Designing a nanobody against Streptomyces PqqD

The target is PqqD, the peptide chaperone of pyrroloquinoline quinone biosynthesis from Streptomyces.

Target sequence: MTATVWRPALPPGGLLRTDAARGQEVLLLPERVVVLHGSARRVLELCDGQHTVDDITTQLTQQHPGSARAEDIAHFLTRLHAQGCLQ

Starting nanobody, numbered sequentially along the chain: QVQLVESGGGLVQAGGSLRLSCAASGNIANILSVGWYRQTPGSQRELVATILRDGGSFAGNTNYVDSVKGRFTISGDNAKNTVYLQMSSLKPEDTAVYYCNLLSYDPSDKRPYQYWGQGTQVTVSS

Computed backbone of the complex, before any changes:
Amino acid sequence: MTATVWRPALPPGGLLRTDAARGQEVLLLPERVVVLHGSARRVLELCDGQHTVDDITTQLTQQHPGSARAEDIAHFLTRLHAQGCLQ
Amino acid sequence: QVQLVESGGGLVQAGGSLRLSCAASGNIANILSVGWYRQTPGSQRELVATILRDGGSFAGNTNYVDSVKGRFTISGDNAKNTVYLQMSSLKPEDTAVYYCNLLSYDPSDKRPYQYWGQGTQVTVSS
Repeated sequence: MTATVWRPALPPGGLLRTDAARGQEVLLLPERVVVLHGSARRVLELCDGQHTVDDITTQLTQQHPGSARAEDIAHFLTRLHAQGCLQ
Repeated sequence: QVQLVESGGGLVQAGGSLRLSCAASGNIANILSVGWYRQTPGSQRELVATILRDGGSFAGNTNYVDSVKGRFTISGDNAKNTVYLQMSSLKPEDTAVYYCNLLSYDPSDKRPYQYWGQGTQVTVSS
């Protein structure tokens, strides 16, 4: 099996939701809820298995100038992978 | 070409222990993150444990699903490009195919790459 360029995806059963009662964006996972801050929801909306980290970075920096730097986006995605929040 | 190979699965009685290994069959530069996942037939693949490589070391950056906390330990050996899952106090509900997932950084093209192993069967009998 060959390596593939990583196209981050929410894990099976992962869902992005708005918790309107608390004014929060959340990632729902089978055994936990992760509260999302800042631009995190926008990043995760692109994590559908169809976009590379480069693709995600390009879209966010063009659509939302100054919201996040490229290295911050890559670091965020890597940390989420290590937390089991992305595949 | 690099492949991940899981090993160490097998049949064990409840209360027993197994150590799974996930080894790269090649040179993987700059491992960033490794996870162990498991799946039973007809179910979605579920997280078991993850480890982040921080400062050149796997120490101190682990995460576990609640059902395995205190029983399973994930660890890594950068020199061997190998990650382990030590499973203790095994229960029948731990029976599954266990998969290794690895994220690495390739300095030649500056992109992260994802690898999945083929899986190793763990069967826990009562």

All structures and outcomes here are computed predictions, and no affinity has been measured.

Step 1. The changes are p.Leu32Tyr + p.Ser33Arg + p.Tyr113Arg. In CDR1, Leu32 rests against target Thr78, while Ser33 touches and hydrogen-bonds to target His81 and Ala82, the latter through its backbone. Tyr113, in CDR3, lies along target Ala3, Thr4 and Val5. Once this variant is adopted, the binder is predicted to bind far more loosely. It has no reliable placement on the target. Larger CDR1 side chains may crowd the target helix, but the three effects cannot be separated. The starting design stays.

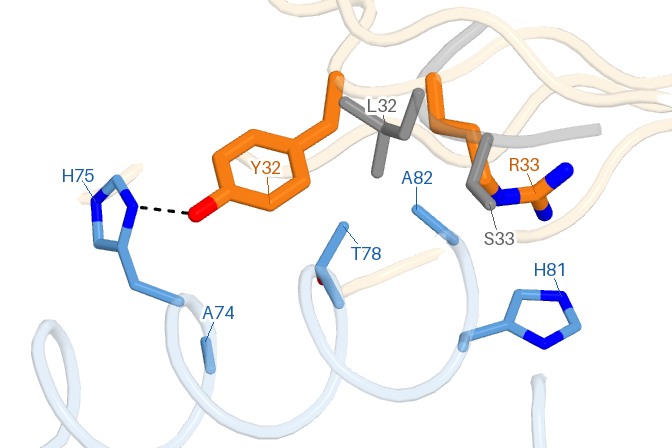
The changes p.Ser33Arg + p.Leu32Tyr near target Ala74, His75, Thr78, His81 and Ala82, with old side chains gray, new ones orange and target residues blue. These views use one predicted model apiece and draw its polar contacts as dashes; the description keeps to bonds found in a majority of the models.

Step 2. The change p.Leu103Pro replaces a CDR3 leucine that nestles against target Trp6, Thr78 and His81. If the binder is edited this way, it is expected to bind much less strongly. Its position on the target becomes uncertain. Proline has a shorter reach and lacks a backbone NH, so it probably both withdraws packing and distorts CDR3. Leu103 is kept.

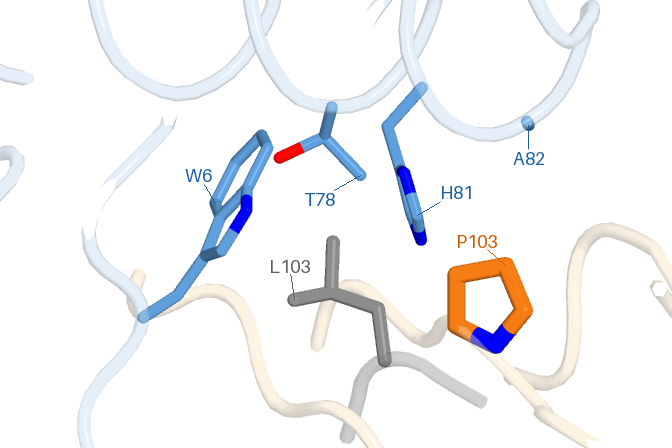
The change p.Leu103Pro, with target Trp6, Thr78, His81 and Ala82.

Step 3. The change p.Ile51Phe falls in CDR2, where the isoleucine only grazes target Ala82. With it in place, the binder roughly matches the best design so far in predicted binding. Phenylalanine makes the same marginal contact, and elsewhere binder Gln114 loses its side-chain hydrogen bond to target Trp6. The ring seems to find nothing new to grip, and it is not carried forward.

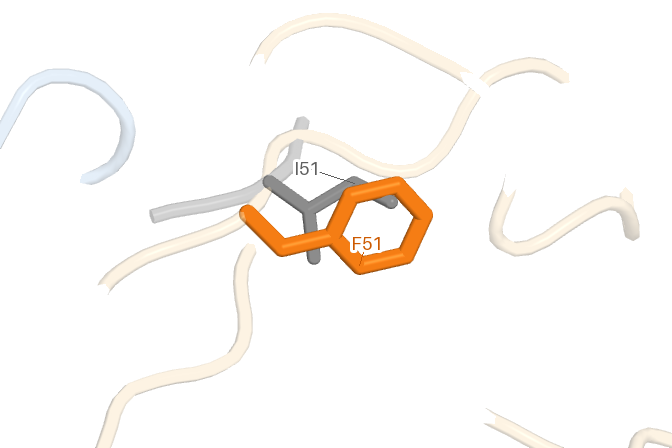
The change p.Ile51Phe, with no target residue near enough to be drawn.

Step 4. The changes are p.Ser33Arg + p.Thr50Ser + p.Tyr113Val. Ser33 contacts target His81 and Ala82, and Tyr113 covers target residues 3 to 5. Thr50, in CDR2, leans on target Ala82 and hydrogen-bonds to its backbone. According to the structural model, the combination greatly decreases binding, and no trustworthy complex emerges. As in step 1, an arginine at 33 coincides with the loss of Tyr113, so either or both could be responsible, as could the missing methyl group at 50. None is retained.

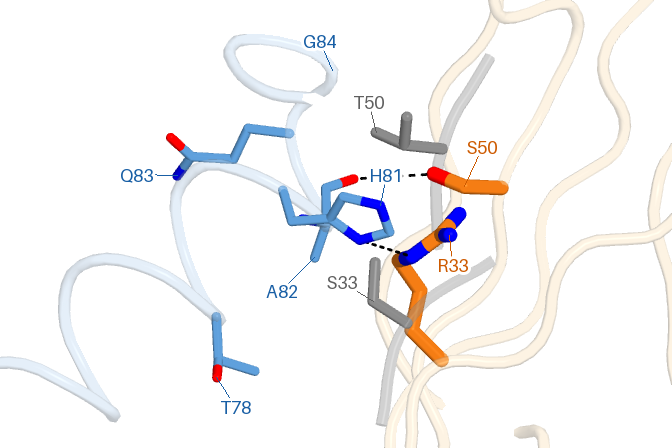
The changes p.Ser33Arg + p.Thr50Ser, with target Thr78, His81, Ala82, Gln83 and Gly84.

Step 5. The change p.Ser33Gln alters only the serine that bonds to target His81 and Ala82. Put simply, it makes the binder stick far less tightly in the prediction. The variant finds no dependable way to sit on the target. Glutamine can also form hydrogen bonds, so its extra length is the likelier problem, a reading that fits both arginine variants too. Ser33 remains.

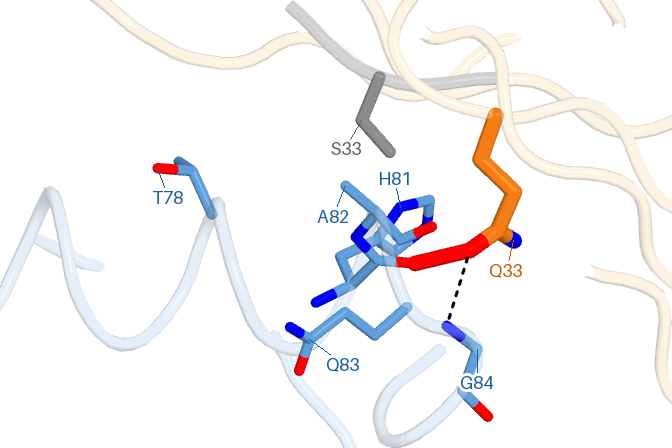
The change p.Ser33Gln, with target Thr78, His81, Ala82, Gln83 and Gly84.

Step 6. The changes p.Leu103Asp + p.Pro112Val + p.Gln114Lys all lie in CDR3. Leu103 touches target Trp6, Thr78 and His81. Pro112 meets target Trp6 and Val53 and pairs its backbone with that of Trp6. Gln114 pairs likewise with target Thr4, while its side chain touches and bonds to Trp6. In this variant, predicted recognition of the target is far poorer, with no settled binding arrangement. Stranding a short, charged aspartate where leucine packed is a plausible cost, but no single change can be blamed. All three are dropped.

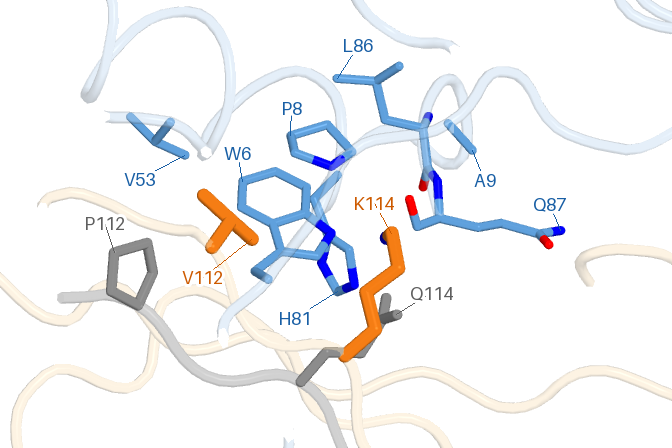
The changes p.Pro112Val + p.Gln114Lys, laid onto the earlier design's pose, with target Trp6, Pro8, Ala9, Val53, His81, Leu86 and Gln87.

Step 7. The change p.Tyr115Pro replaces a CDR3 tyrosine that lies against target Ala3. Once it is adopted, the modelled binder holds the target much more loosely, and its placement is unreliable. Neighbouring residues 112 and 114 pair backbone to backbone with the target, and proline's restricted geometry may bend this stretch out of line. The tyrosine stays.

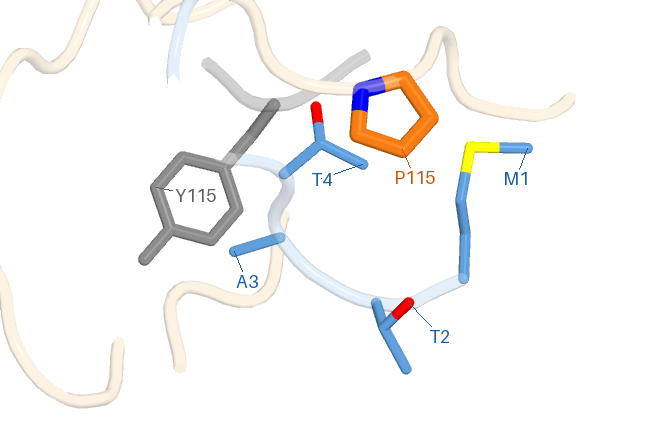
The change p.Tyr115Pro, laid onto the earlier design's pose, with target Met1, Thr2, Ala3 and Thr4.

Step 8. The change p.Gln114Trp replaces the glutamine that contacts target Trp6 and shares a backbone hydrogen bond with target Thr4. If the binder is edited this way, it is predicted to bind far less strongly. No convincing complex results. The bulky indole may not fit beside the target's own tryptophan while the two backbones stay paired. The change is discarded.

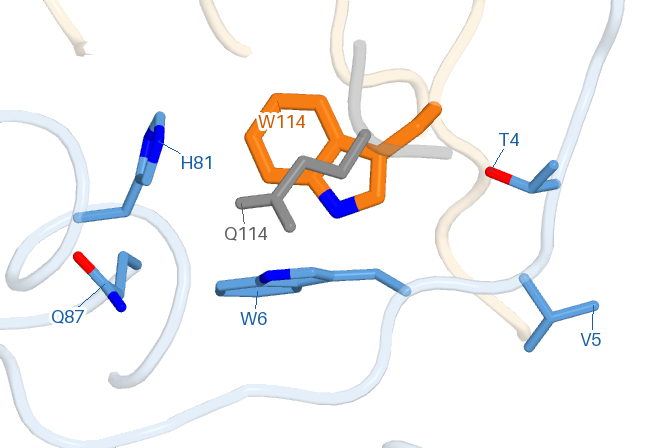
The change p.Gln114Trp, with target Thr4, Val5, Trp6, His81 and Gln87.

Step 9. The change p.Leu103Lys returns to the leucine set among target Trp6, Thr78 and His81. With lysine in place, the binder falls far short of the best design so far in computed binding, and it cannot be positioned with confidence. A thin, flexible chain ending in an ammonium group may be a poor partner for the two target rings. Leucine is retained.

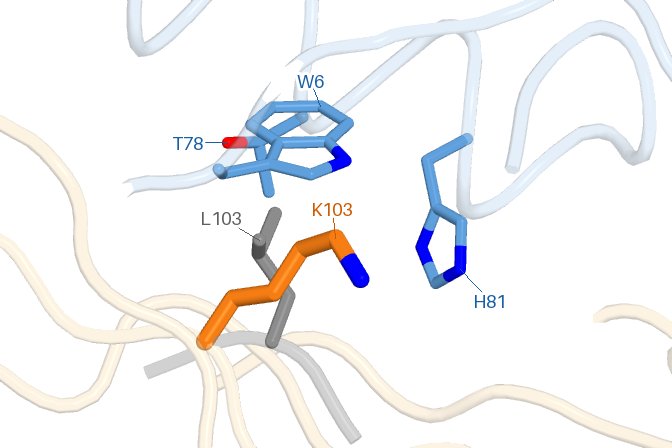
The change p.Leu103Lys, with target Trp6, Thr78 and His81.

Step 10. The change p.Leu103Gln puts a neutral amide in place of the same leucine, beside target Trp6, Thr78 and His81. According to the structural model, it sharply decreases binding, leaving the docking uncertain. Since glutamine is uncharged, charge alone cannot explain the losses at this position. In this design, leucine's branched, nonpolar shape probably matters. The starting design still stands.

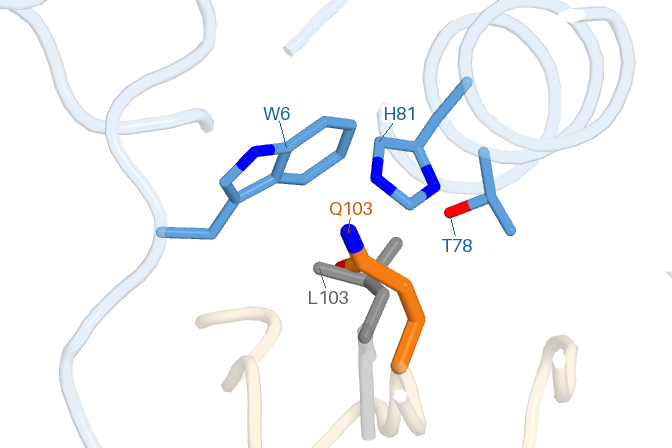
The change p.Leu103Gln, with target Trp6, Thr78 and His81.

Step 11. The change p.Leu52Phe replaces a CDR2 leucine resting on target Ala82. Put simply, it is predicted to make the binder stick more tightly. Phenylalanine also rests on Ala82. Elsewhere, binder Thr50 stops packing against Ala82, binder Asn63 loses its hydrogen bond to the backbone of target Gln83, and binder Pro112 leaves target Val53. These contacts do not explain the gain, though a broader ring may cover the helix surface better. This variant becomes the best design so far.

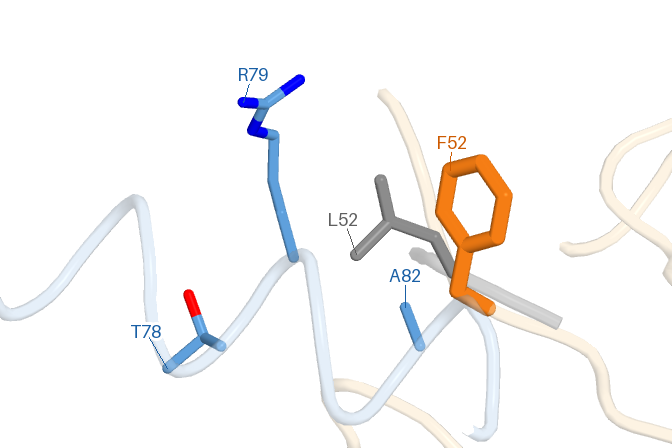
The change p.Leu52Phe, with target Thr78, Arg79 and Ala82.

Step 12. The changes are p.Tyr105Phe + p.Pro112Val + p.Gln114Glu, all in CDR3. Tyr105 has no lasting target contact. Pro112 and Gln114 both touch target Trp6, Gln114 with a hydrogen bond, and their backbones pair with target Trp6 and Thr4, respectively. In this variant, predicted recognition of the target is far better. Phe105 settles against target Ala70, Glu71 and Ala74. Val112 keeps its Trp6 contacts and adds target Val53 and Ala74, while Glu114 keeps only the backbone bond. Binder Leu4, Leu32 and Thr50 gain packing on target Met1, His75 and Ala82, respectively. Binder Ser33 loses its His81 hydrogen bond and Ala82 packing, and binder Tyr37 leaves target Gln87. Nonpolar packing around Ala74 is a likely benefit, but no change can take the credit alone. All three are carried forward.

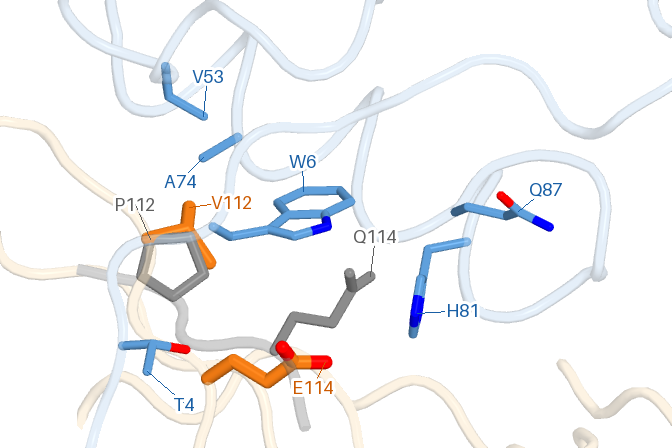
The changes p.Pro112Val + p.Gln114Glu, with target Thr4, Trp6, Val53, Ala74, His81 and Gln87.

Step 13. The change p.Leu103Arg replaces a leucine that now touches target Trp6 and His81. Once it is adopted, the binder is expected to bind about as before. Arginine keeps both contacts and adds a hydrogen bond to His81. Binder Leu47 and Arg111 reach target Ala82 and Thr52, respectively, while binder Thr50 loses its bond to Ala82 and binder Asn63 its packing on target Gln83. The flat guanidinium group may suit the rings better than lysine or glutamine does, or the improved design may simply be more forgiving. Leu103 stays.

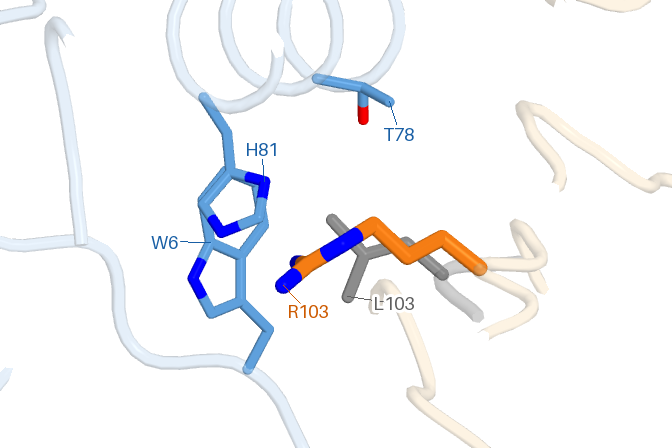
The change p.Leu103Arg, with target Trp6, Thr78 and His81.

Step 14. The changes are p.Phe52Leu + p.Phe105Ser + p.Val112Ala. In the current model, Phe52 lies against target Thr78 and Arg79, and Phe105 against target Ala70, Glu71 and Ala74. Val112 touches target Trp6, Val53 and Ala74 and pairs with the Trp6 backbone. If the binder is edited this way, it is predicted to bind much less strongly, with no well-defined complex. Each replacement is smaller, so lost nonpolar packing is the probable cause, although the shares are unknown. The step 12 design is kept.

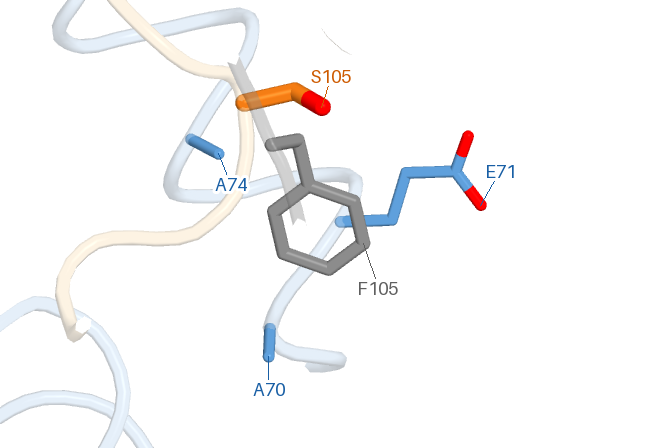
The change p.Phe105Ser, laid onto the earlier design's pose, with target Ala70, Glu71 and Ala74.

Step 15. The change p.Asp109Thr replaces a CDR3 aspartate that just brushes target Asp54. With it in place, the binder outperforms the best design so far in predicted binding. Threonine is equally peripheral. Binder Gln1 takes over the contact with target Met1 from binder Leu4, and binder Phe52 leaves target Thr78. The contacts offer no clear explanation, but removing a negative charge near the target's aspartate may ease repulsion. Thr109 is carried forward.

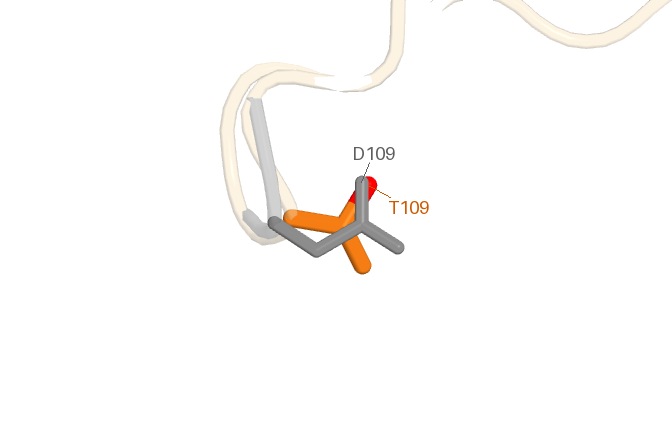
The change p.Asp109Thr, with no target residue near enough to be drawn.

Step 16. The change p.Tyr115Gly removes the side chain lying against target Ala3. According to the structural model, it leaves binding essentially unaffected. Glycine hardly reaches Ala3, and binder Gln1 loses contact with target Met1. The ring therefore seems dispensable here, which suggests that proline's effect in step 7 arises from the backbone, although the two designs differ elsewhere. Glycine is not adopted.

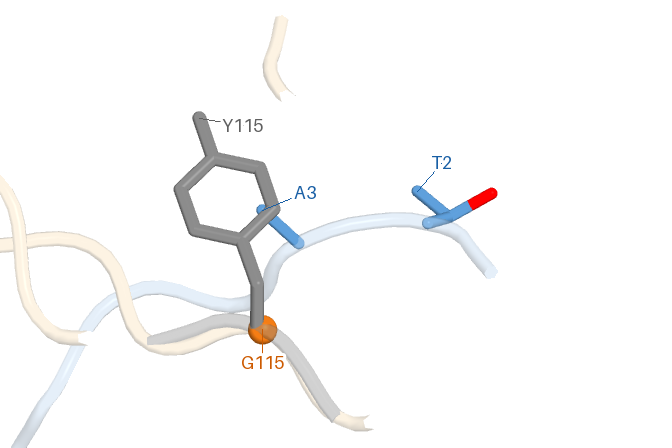
The change p.Tyr115Gly, with target Thr2 and Ala3.

The best design overall is that of step 15, carrying p.Leu52Phe + p.Tyr105Phe + p.Asp109Thr + p.Pro112Val + p.Gln114Glu. It is predicted to bind far better than the starting design, through a confidently modelled interface.

Final sequence: QVQLVESGGGLVQAGGSLRLSCAASGNIANILSVGWYRQTPGSQRELVATIFRDGGSFAGNTNYVDSVKGRFTISGDNAKNTVYLQMSSLKPEDTAVYYCNLLSFDPSTKRVYEYWGQGTQVTVSS

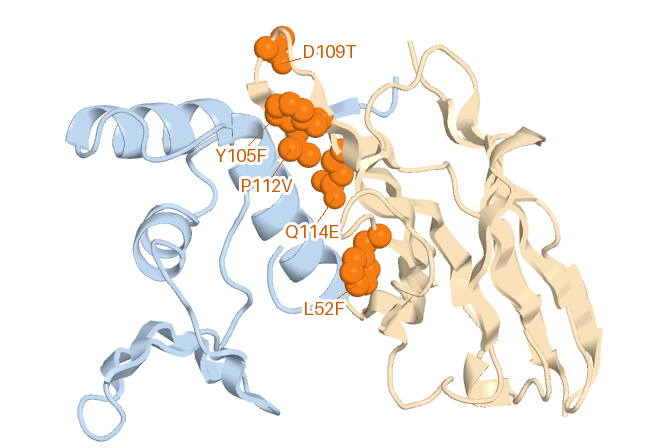
The whole final complex, with the target pale blue, the binder pale orange and the side chains that differ from the start as orange spheres.

The predictions favor a binder that grips two neighbouring surfaces. The first is the target's N-terminal strand and adjoining Trp6, where binder residues 112 and 114 pair with the backbones of Trp6 and Thr4, and Tyr113 lies on Val5. The second is the helical surface from target Ala70 to Gln83. It appears to suit nonpolar side chains, with binder Phe52 on Arg79 and Ala82, Phe105 and Val112 around Ala74, and Leu103 on Thr78 and His81. Arginine can stand in at 103 in the improved design, without predicted gain.

Polar contacts complete the interface. Binder Thr50 and Asn63 hydrogen-bond to the backbone of target Ala82, and salt bridges join binder Arg111 to target Asp54 and binder Asp54 to target Arg79. Neutral threonine is favored over aspartate at binder position 109.

The predictions argue against shrinking positions 52, 105 and 112 together. Judging from the starting design, they also disfavor a long side chain at 33, tryptophan at 114, proline at 103 or 115, and lysine or glutamine at 103.